User: The target is the EIIB type-3 domain of the lactose-specific PTS component EIICB from Staphylococcus aureus: QTNVLVLCAGGGTSGLLANALNKAAEEYHVPVKAAAGGYGAHMDIMKEYQLIILAPQVASNYEDIKQDTDRLGIKLAKTQGAEYIKLTRDGQAALDFVQQQFEN

The starting binder is a nanobody: QVQLQESGGGLVQPGGSLRLSCAASGFGIYFYDMSWVRQAPGEGREWVSSITKYVGTTYYADSVKGRFTIARDNVKNTLYLLMDSLKSDDTAVYYCARDKSSSSPSDGYYWGQGTQVTVSS

Here is the predicted structure of the unmutated complex.
Amino acid sequence: QTNVLVLCAGGGTSGLLANALNKAAEEYHVPVKAAAGGYGAHMDIMKEYQLIILAPQVASNYEDIKQDTDRLGIKLAKTQGAEYIKLTRDGQAALDFVQQQFEN
Amino acid sequence: QVQLQESGGGLVQPGGSLRLSCAASGFGIYFYDMSWVRQAPGEGREWVSSITKYVGTTYYADSVKGRFTIARDNVKNTLYLLMDSLKSDDTAVYYCARDKSSSSPSDGYYWGQGTQVTVSS
Repeated sequence: QTNVLVLCAGGGTSGLLANALNKAAEEYHVPVKAAAGGYGAHMDIMKEYQLIILAPQVASNYEDIKQDTDRLGIKLAKTQGAEYIKLTRDGQAALDFVQQQFEN
Repeated sequence: QVQLQESGGGLVQPGGSLRLSCAASGFGIYFYDMSWVRQAPGEGREWVSSITKYVGTTYYADSVKGRFTIARDNVKNTLYLLMDSLKSDDTAVYYCARDKSSSSPSDGYYWGQGTQVTVSS
């Protein structure tokens, strides 16, 4: 199972993508489980995940968190505003986005 | 890291049945369109069947429609080809393939080593 953490600035927008992923994963029987969280609070729980997705509001923190994710072997992605909105509305696109982060 | 291992081939009489398996590792088969392709002696490779990522819509070459069934098991990460009513024309090495991702147009197919199916009386 692939555990995914979506991080936002604290306004709850990470819940939109996490919900889209979980709904699509259930519908298509894909072993992906997503959770939402705020940037900063992730430090205690990030080891539980294989992928962290940064919502646009915290995408500028990419380089800061990358040091930790590289050390822990956790994949890291950031999103742009228009891209993020599409992913929250299209569950297959959201699953494609997750899969792309694990391609070599 | 990406590996596909076919099995289940063998010698069978005309009209017989076989089930081919393709165990995948290094990726989730549900993320990709998956295919079976075969190659008869002295011929090029021929597409046999595909199953789409996520939804799992199935497609078949006209030569195998009604006789072959593609299936996948996302938990076991395994692709299957159920072959019924086998004919001598079905004799070939069968390969499991991971199709190109539509979001990565520069990627290539990944192929297994193949499993021999021989239909002979």

Where does it sit on the target?

Model: It lies against a helical stretch carrying target Q92, L95, D96 and Q99, and the adjacent segment from Y28 to P31. Numbering is sequential along each chain, with no antibody scheme. All structures and outcomes here are computed predictions, untested by experiment.

In the binder's CDR1, Y30 rests on target V30 and P31, F31 lies against target V30 and Q99, and Y32 leans on target Q99 while hydrogen bonding to it and to E103. In CDR2, K53 forms a salt bridge with target D96, and Y54 nestles among target Y28, V30, Q92, L95 and D96, hydrogen bonding to the side chain and backbone of D96. Framework N74 hydrogen bonds to the backbone of target H29.

User: Each round makes a swap in the binder and compares it with the reference, the best design so far. With D107G, does the binder hold onto the target any differently?

Model: Not really; the predicted hold is about the same. Neither aspartate nor glycine at this CDR3 position keeps contact with the target. Elsewhere, binder F31 meets target V32, binder Y54 hydrogen bonds to the backbone of target L95, and binder Y32 settles against target E103 but loses its hydrogen bond to Q99. These shifts bring no clear benefit, so the reference stays.

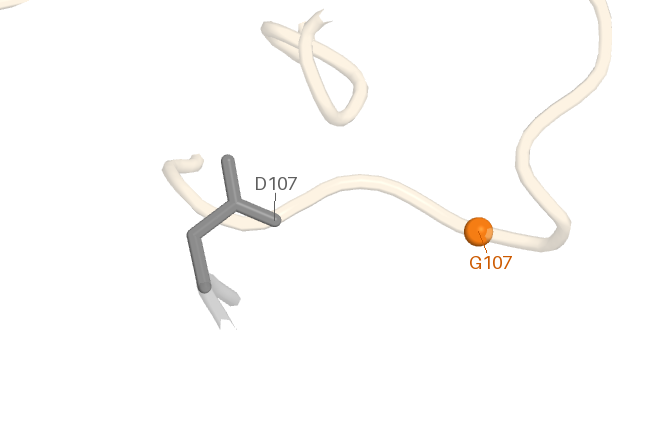
D107G, with the old binder laid onto the new pose and no target residue near enough to draw; close-ups show the old side chain in gray, the new in orange and any target residues in blue. Only one of the repeated predictions is pictured each time, with dashes for its possible hydrogen bonds; only those that persist from model to model count as bonds in the text.

User: Is binding preserved, improved or reduced following V55L?

Model: Reduced, in the prediction. V55 in CDR2 only grazes target Y28 and Q92, yet with leucine the binder has no reliable placement. Leucine is longer and branches farther from the backbone, which may fit this edge poorly, though no contacts confirm that. V55 stays.

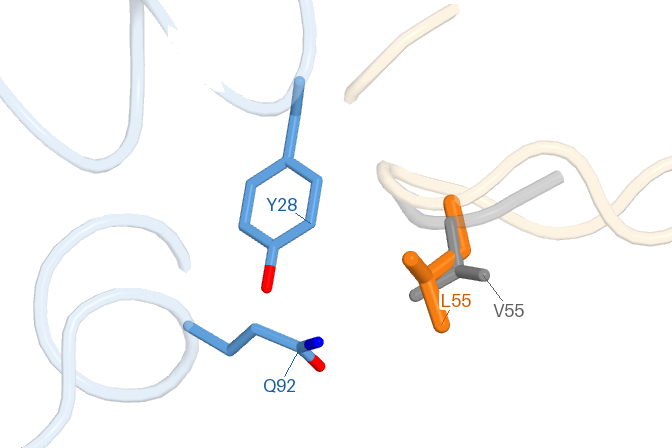
V55L beside target Y28 and Q92.

User: Is V55T an upgrade?

Model: No, it is modelled as more of a sidegrade. Threonine has nearly valine's shape and brushes the same target residues, Y28 and Q92, suggesting that a hydroxyl is tolerated here. Binder S103 gains a hydrogen bond to target Q99 and contact with Q100, while binder Y32 stops leaning on target Q99. The swap is not kept.

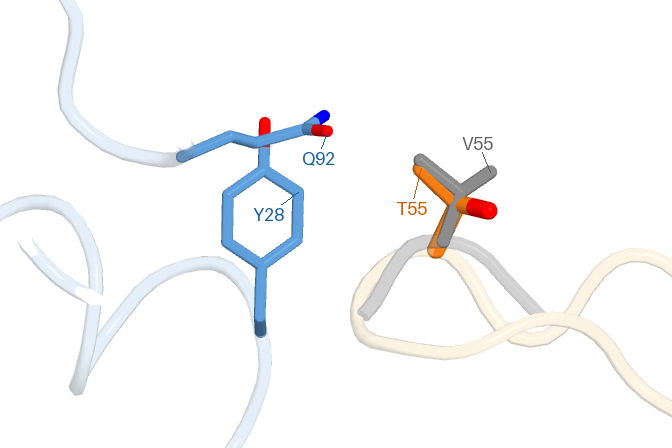
V55T with target Y28 and Q92.

User: Characterise the effect of S104D on binding.

Model: Neutral: computed binding is essentially unaltered. This CDR3 position has no lasting contact with the target as serine or aspartate, so the added negative charge has no evident partner. The reference is unchanged.

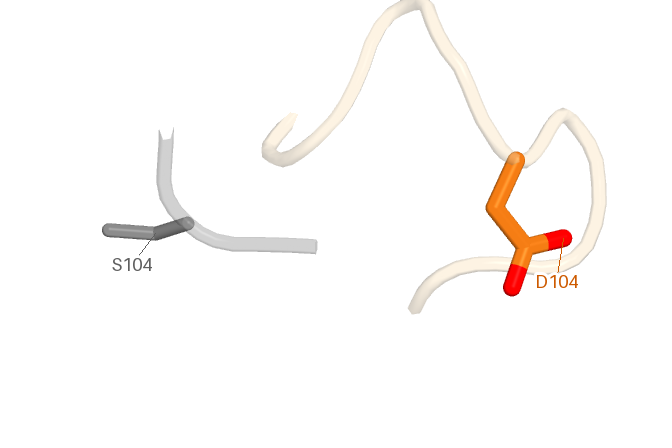
S104D, with the old binder laid onto the new pose and no target residue close enough to show.

User: Is binding better after K53G, or not?

Model: It is predicted to be far worse. Glycine removes the positive side chain that pairs with target D96, and the binder no longer finds a convincing pose. The lost salt bridge is a likely cause, although glycine could also loosen CDR2. K53 stays.

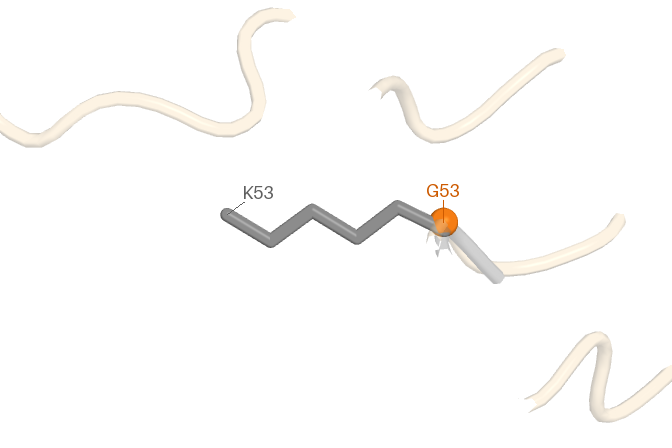
K53G, with the old binder overlaid on the new pose and no target residue within drawing range.

User: In your view, is F31M a gain or a loss for binding?

Model: Seemingly a large loss, going by the prediction. The ring of binder F31 lies against target V30 and Q99, whereas the methionine variant cannot be placed with confidence. Methionine is also hydrophobic, so this spot probably needs the broad, rigid face of a ring. F31 is retained.

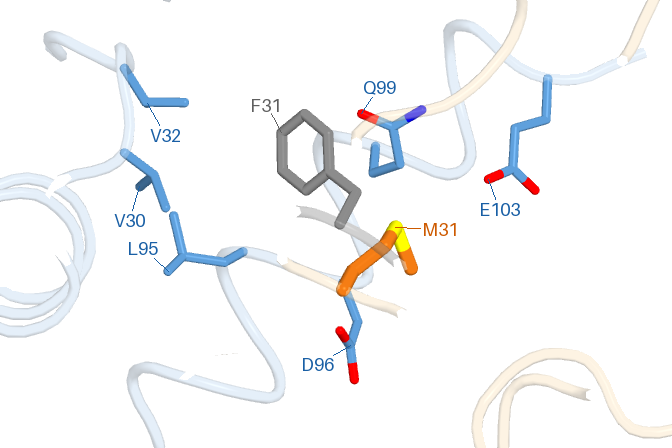
F31M among target V30, V32, L95, D96, Q99 and E103.

User: If we swap in S101K, does the binder hold on any differently?

Model: Not really; the modelled hold is much as before. S101 in CDR3 has no stable target contact, while lysine reaches out to hydrogen bond with target Q99 and form a salt bridge with E103. Binder S106 also gains a hydrogen bond to target N104. However, binder Y32 loses its packing against target Q99, and binder N74 its bond to the backbone of target H29. The gains and losses may cancel, and the reference stands.

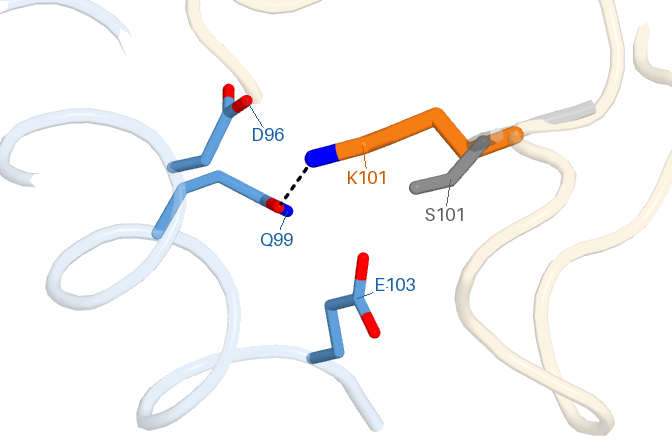
S101K with target D96, Q99 and E103.

User: Following Y32F, is binding preserved, improved or reduced?

Model: Slightly improved, as computed. Removing the hydroxyl costs this CDR1 residue its hydrogen bonds to target Q99 and E103, but the ring still rests on Q99. The ring seems to be the useful part, and the hydroxyl's bonds may not repay the cost of taking it out of water. The Y32F design becomes the reference.

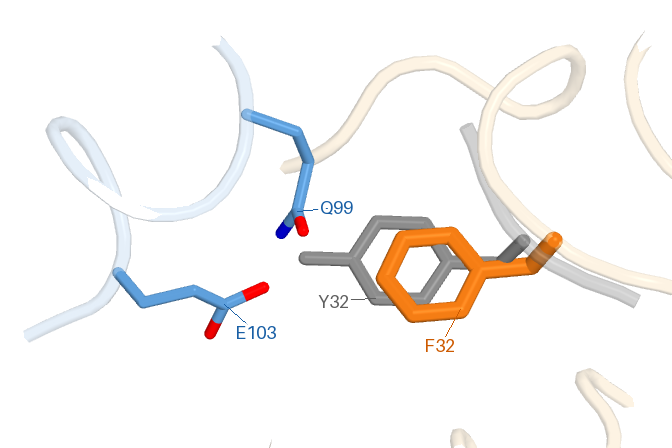
Y32F beside target Q99 and E103.

User: Is K53N an upgrade?

Model: No, a steep predicted downgrade. Lysine pairs with target D96, and with the shorter, uncharged asparagine no dependable pose emerges. Since glycine fares similarly, the likely requirement is lysine's charge and reach, which polarity alone does not replace. K53 stays.

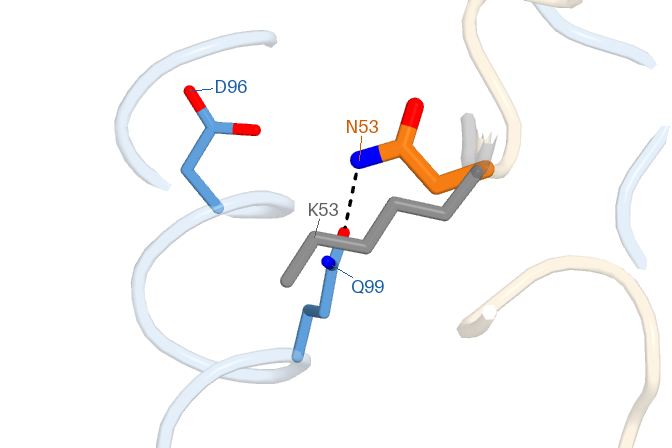
K53N near target D96 and Q99, with the old binder laid onto the new pose.

User: How would you characterise the effect of Y54L?

Model: Strongly unfavourable: predicted binding suffers badly. In the reference, binder Y54 spans target Y28, Q92, L95 and D96 and hydrogen bonds to the side chain and backbone of D96. With leucine, the binder's placement becomes uncertain. Leucine lacks both the ring and the hydroxyl, so this swap cannot tell us which matters more. Y54 is retained.

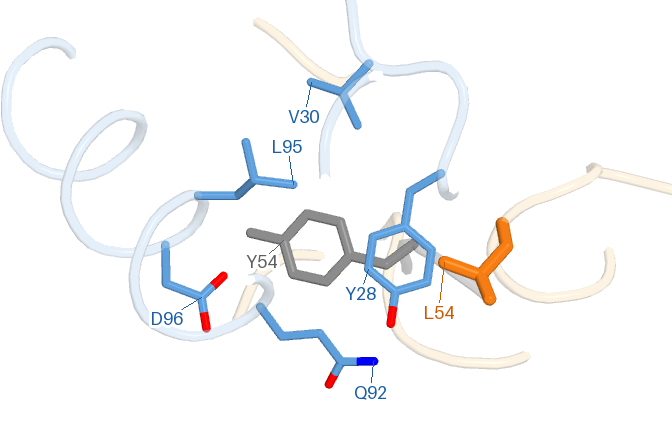
Y54L among target Y28, V30, Q92, L95 and D96.

User: Is binding better after V55M, or not?

Model: Not better; it is expected to be about unchanged. Methionine lies against target Y28, where valine only skims Y28 and Q92. In CDR3, S102 gains a hydrogen bond to target Q99, and binder S104 meets target E103, hydrogen bonding through its own backbone. As methionine and threonine are both tolerated, leucine's trouble looks more like shape than size. The reference keeps V55.

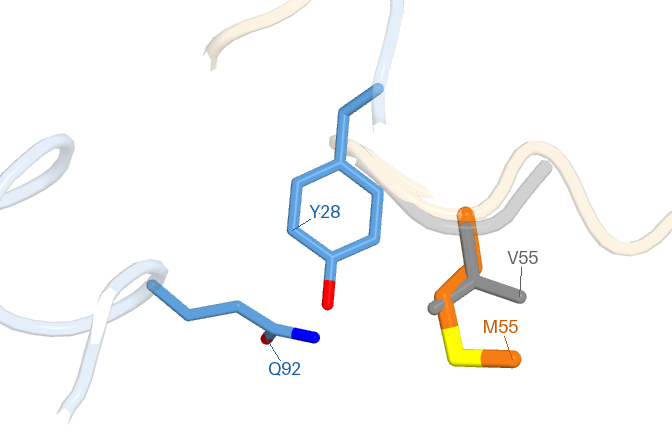
V55M next to target Y28 and Q92.

User: With F32 now in the binder, is S101K a gain or a loss?

Model: Seemingly a slight gain in predicted binding. Serine makes no persistent contact, while lysine hydrogen bonds to target Q99, this time without the salt bridge to E103 or the losses elsewhere. The same swap is neutral alongside binder Y32, so its value may depend on its surroundings, though the difference is small. S101K joins Y32F in the reference.

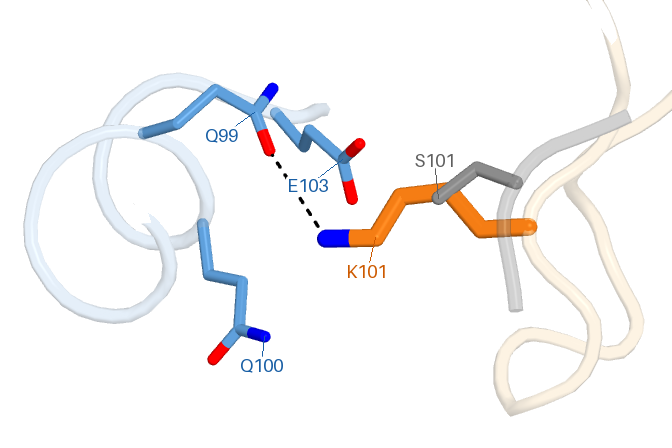
S101K with target Q99, Q100 and E103.

User: Does D99K change how the binder holds onto the target?

Model: Yes, it is predicted to hold on far better. Neither aspartate nor lysine at this CDR3 position touches the target consistently, so direct contacts do not explain it. Elsewhere, the backbone of binder G26 gains a hydrogen bond to target N104, binder K101 settles against that same residue, and binder Y54 loses contact with target V30.

Reversing the charge may suit a site bearing the acidic D96 and E103, or it may reshape CDR3, but both are inferences. D99K is carried into the reference.

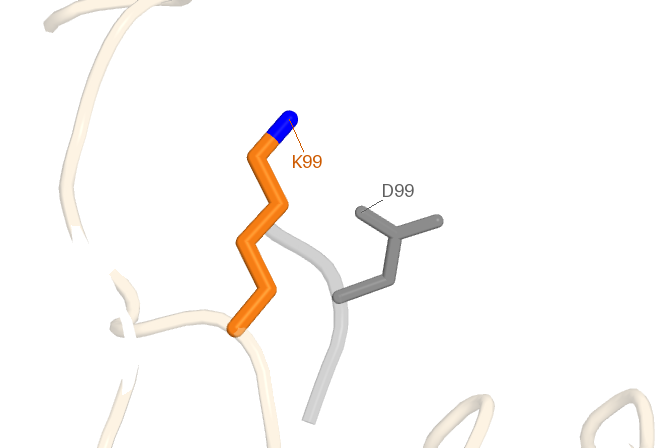
D99K, with no target residue close enough to be drawn.

User: Is binding preserved, improved or reduced if K101S restores the serine?

Model: Reduced, according to the prediction. Binder K101 now hydrogen bonds to the backbone of target F102 and rests on N104, while serine only brushes target E103. The bond from binder G26 to target N104 also goes. Binder Y54 regains target V30 and binder S102 hydrogen bonds to target Q99 and E103, apparently without making up the difference. Lysine's reach seems useful at the end of the target chain, and K101 stays.

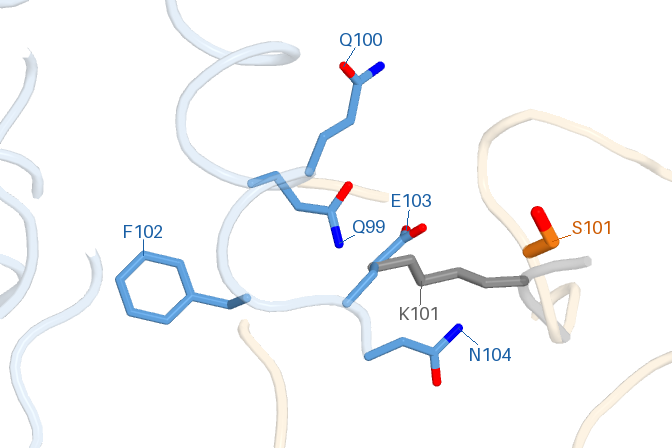
K101S with target Q99, Q100, F102, E103 and N104.

User: Is Y30T an upgrade?

Model: No, it is modelled as a large downgrade. Binder Y30 lies across target V30 and P31, whereas threonine makes only glancing contact along target Y28 to P31. Although binder Y54 picks up target V30, binder F31 loses target L95, and the hydrogen bonds from binder G26 to target N104 and binder N74 to target H29 disappear. The large ring probably helps seat the surrounding interface. Y30 stays.

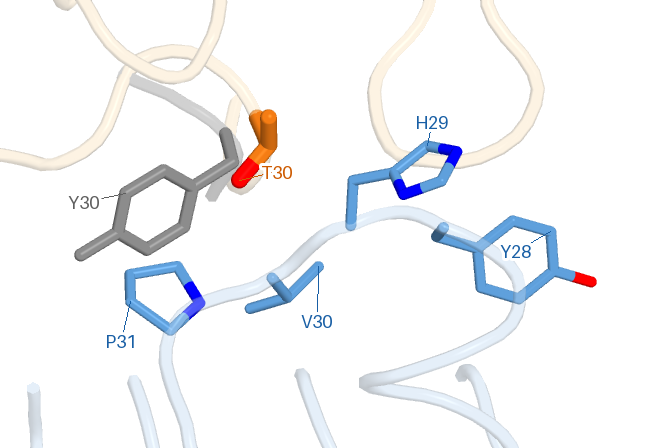
Y30T beside target Y28, H29, V30 and P31.

User: Which design comes out best overall?

Model: The one carrying Y32F, D99K and S101K: QVQLQESGGGLVQPGGSLRLSCAASGFGIYFFDMSWVRQAPGEGREWVSSITKYVGTTYYADSVKGRFTIARDNVKNTLYLLMDSLKSDDTAVYYCARKKKSSSPSDGYYWGQGTQVTVSS

It is predicted to bind far better than the starting nanobody, with moderate confidence in the modelled interface.

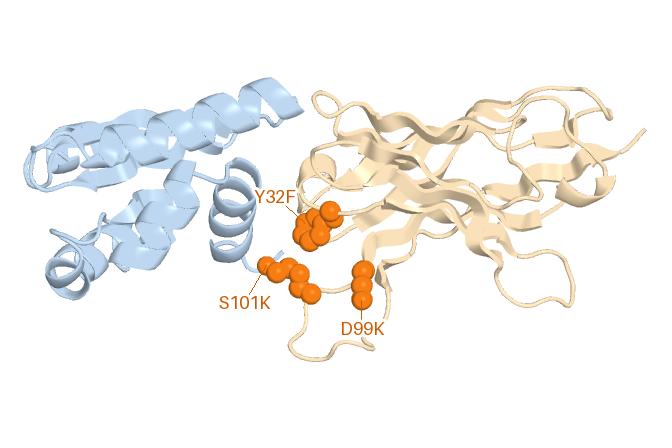
The whole final complex, with the target in pale blue, the binder in pale orange and the side chains changed by Y32F, D99K and S101K as orange spheres.

User: What does this target want from a binder?

Model: The predictions favour aromatic side chains beside a well-placed positive charge. Binder Y30 covers target V30 and P31, binder F31 covers target V30, L95 and Q99, and binder Y54 spans target Y28 and the helix around D96. Binder K53 supplies the salt bridge to D96. At binder position 32, a plain phenyl ring against target Q99 is slightly preferred to tyrosine.

In CDR3, they favour lysine over aspartate at 99, despite its lack of steady contact, and in that setting a lysine at 101 that reaches target F102 and N104. Binder V2, G26, F27 and R98 also gather around target N104, though no swap tests them.

They argue against replacing the rings at binder 30, 31 or 54 with smaller or more flexible side chains, removing the charge at 53, or putting leucine at 55. The swaps at binder 104 and 107 make little difference, and extra contacts alone, as with V55M, do not ensure better predicted binding.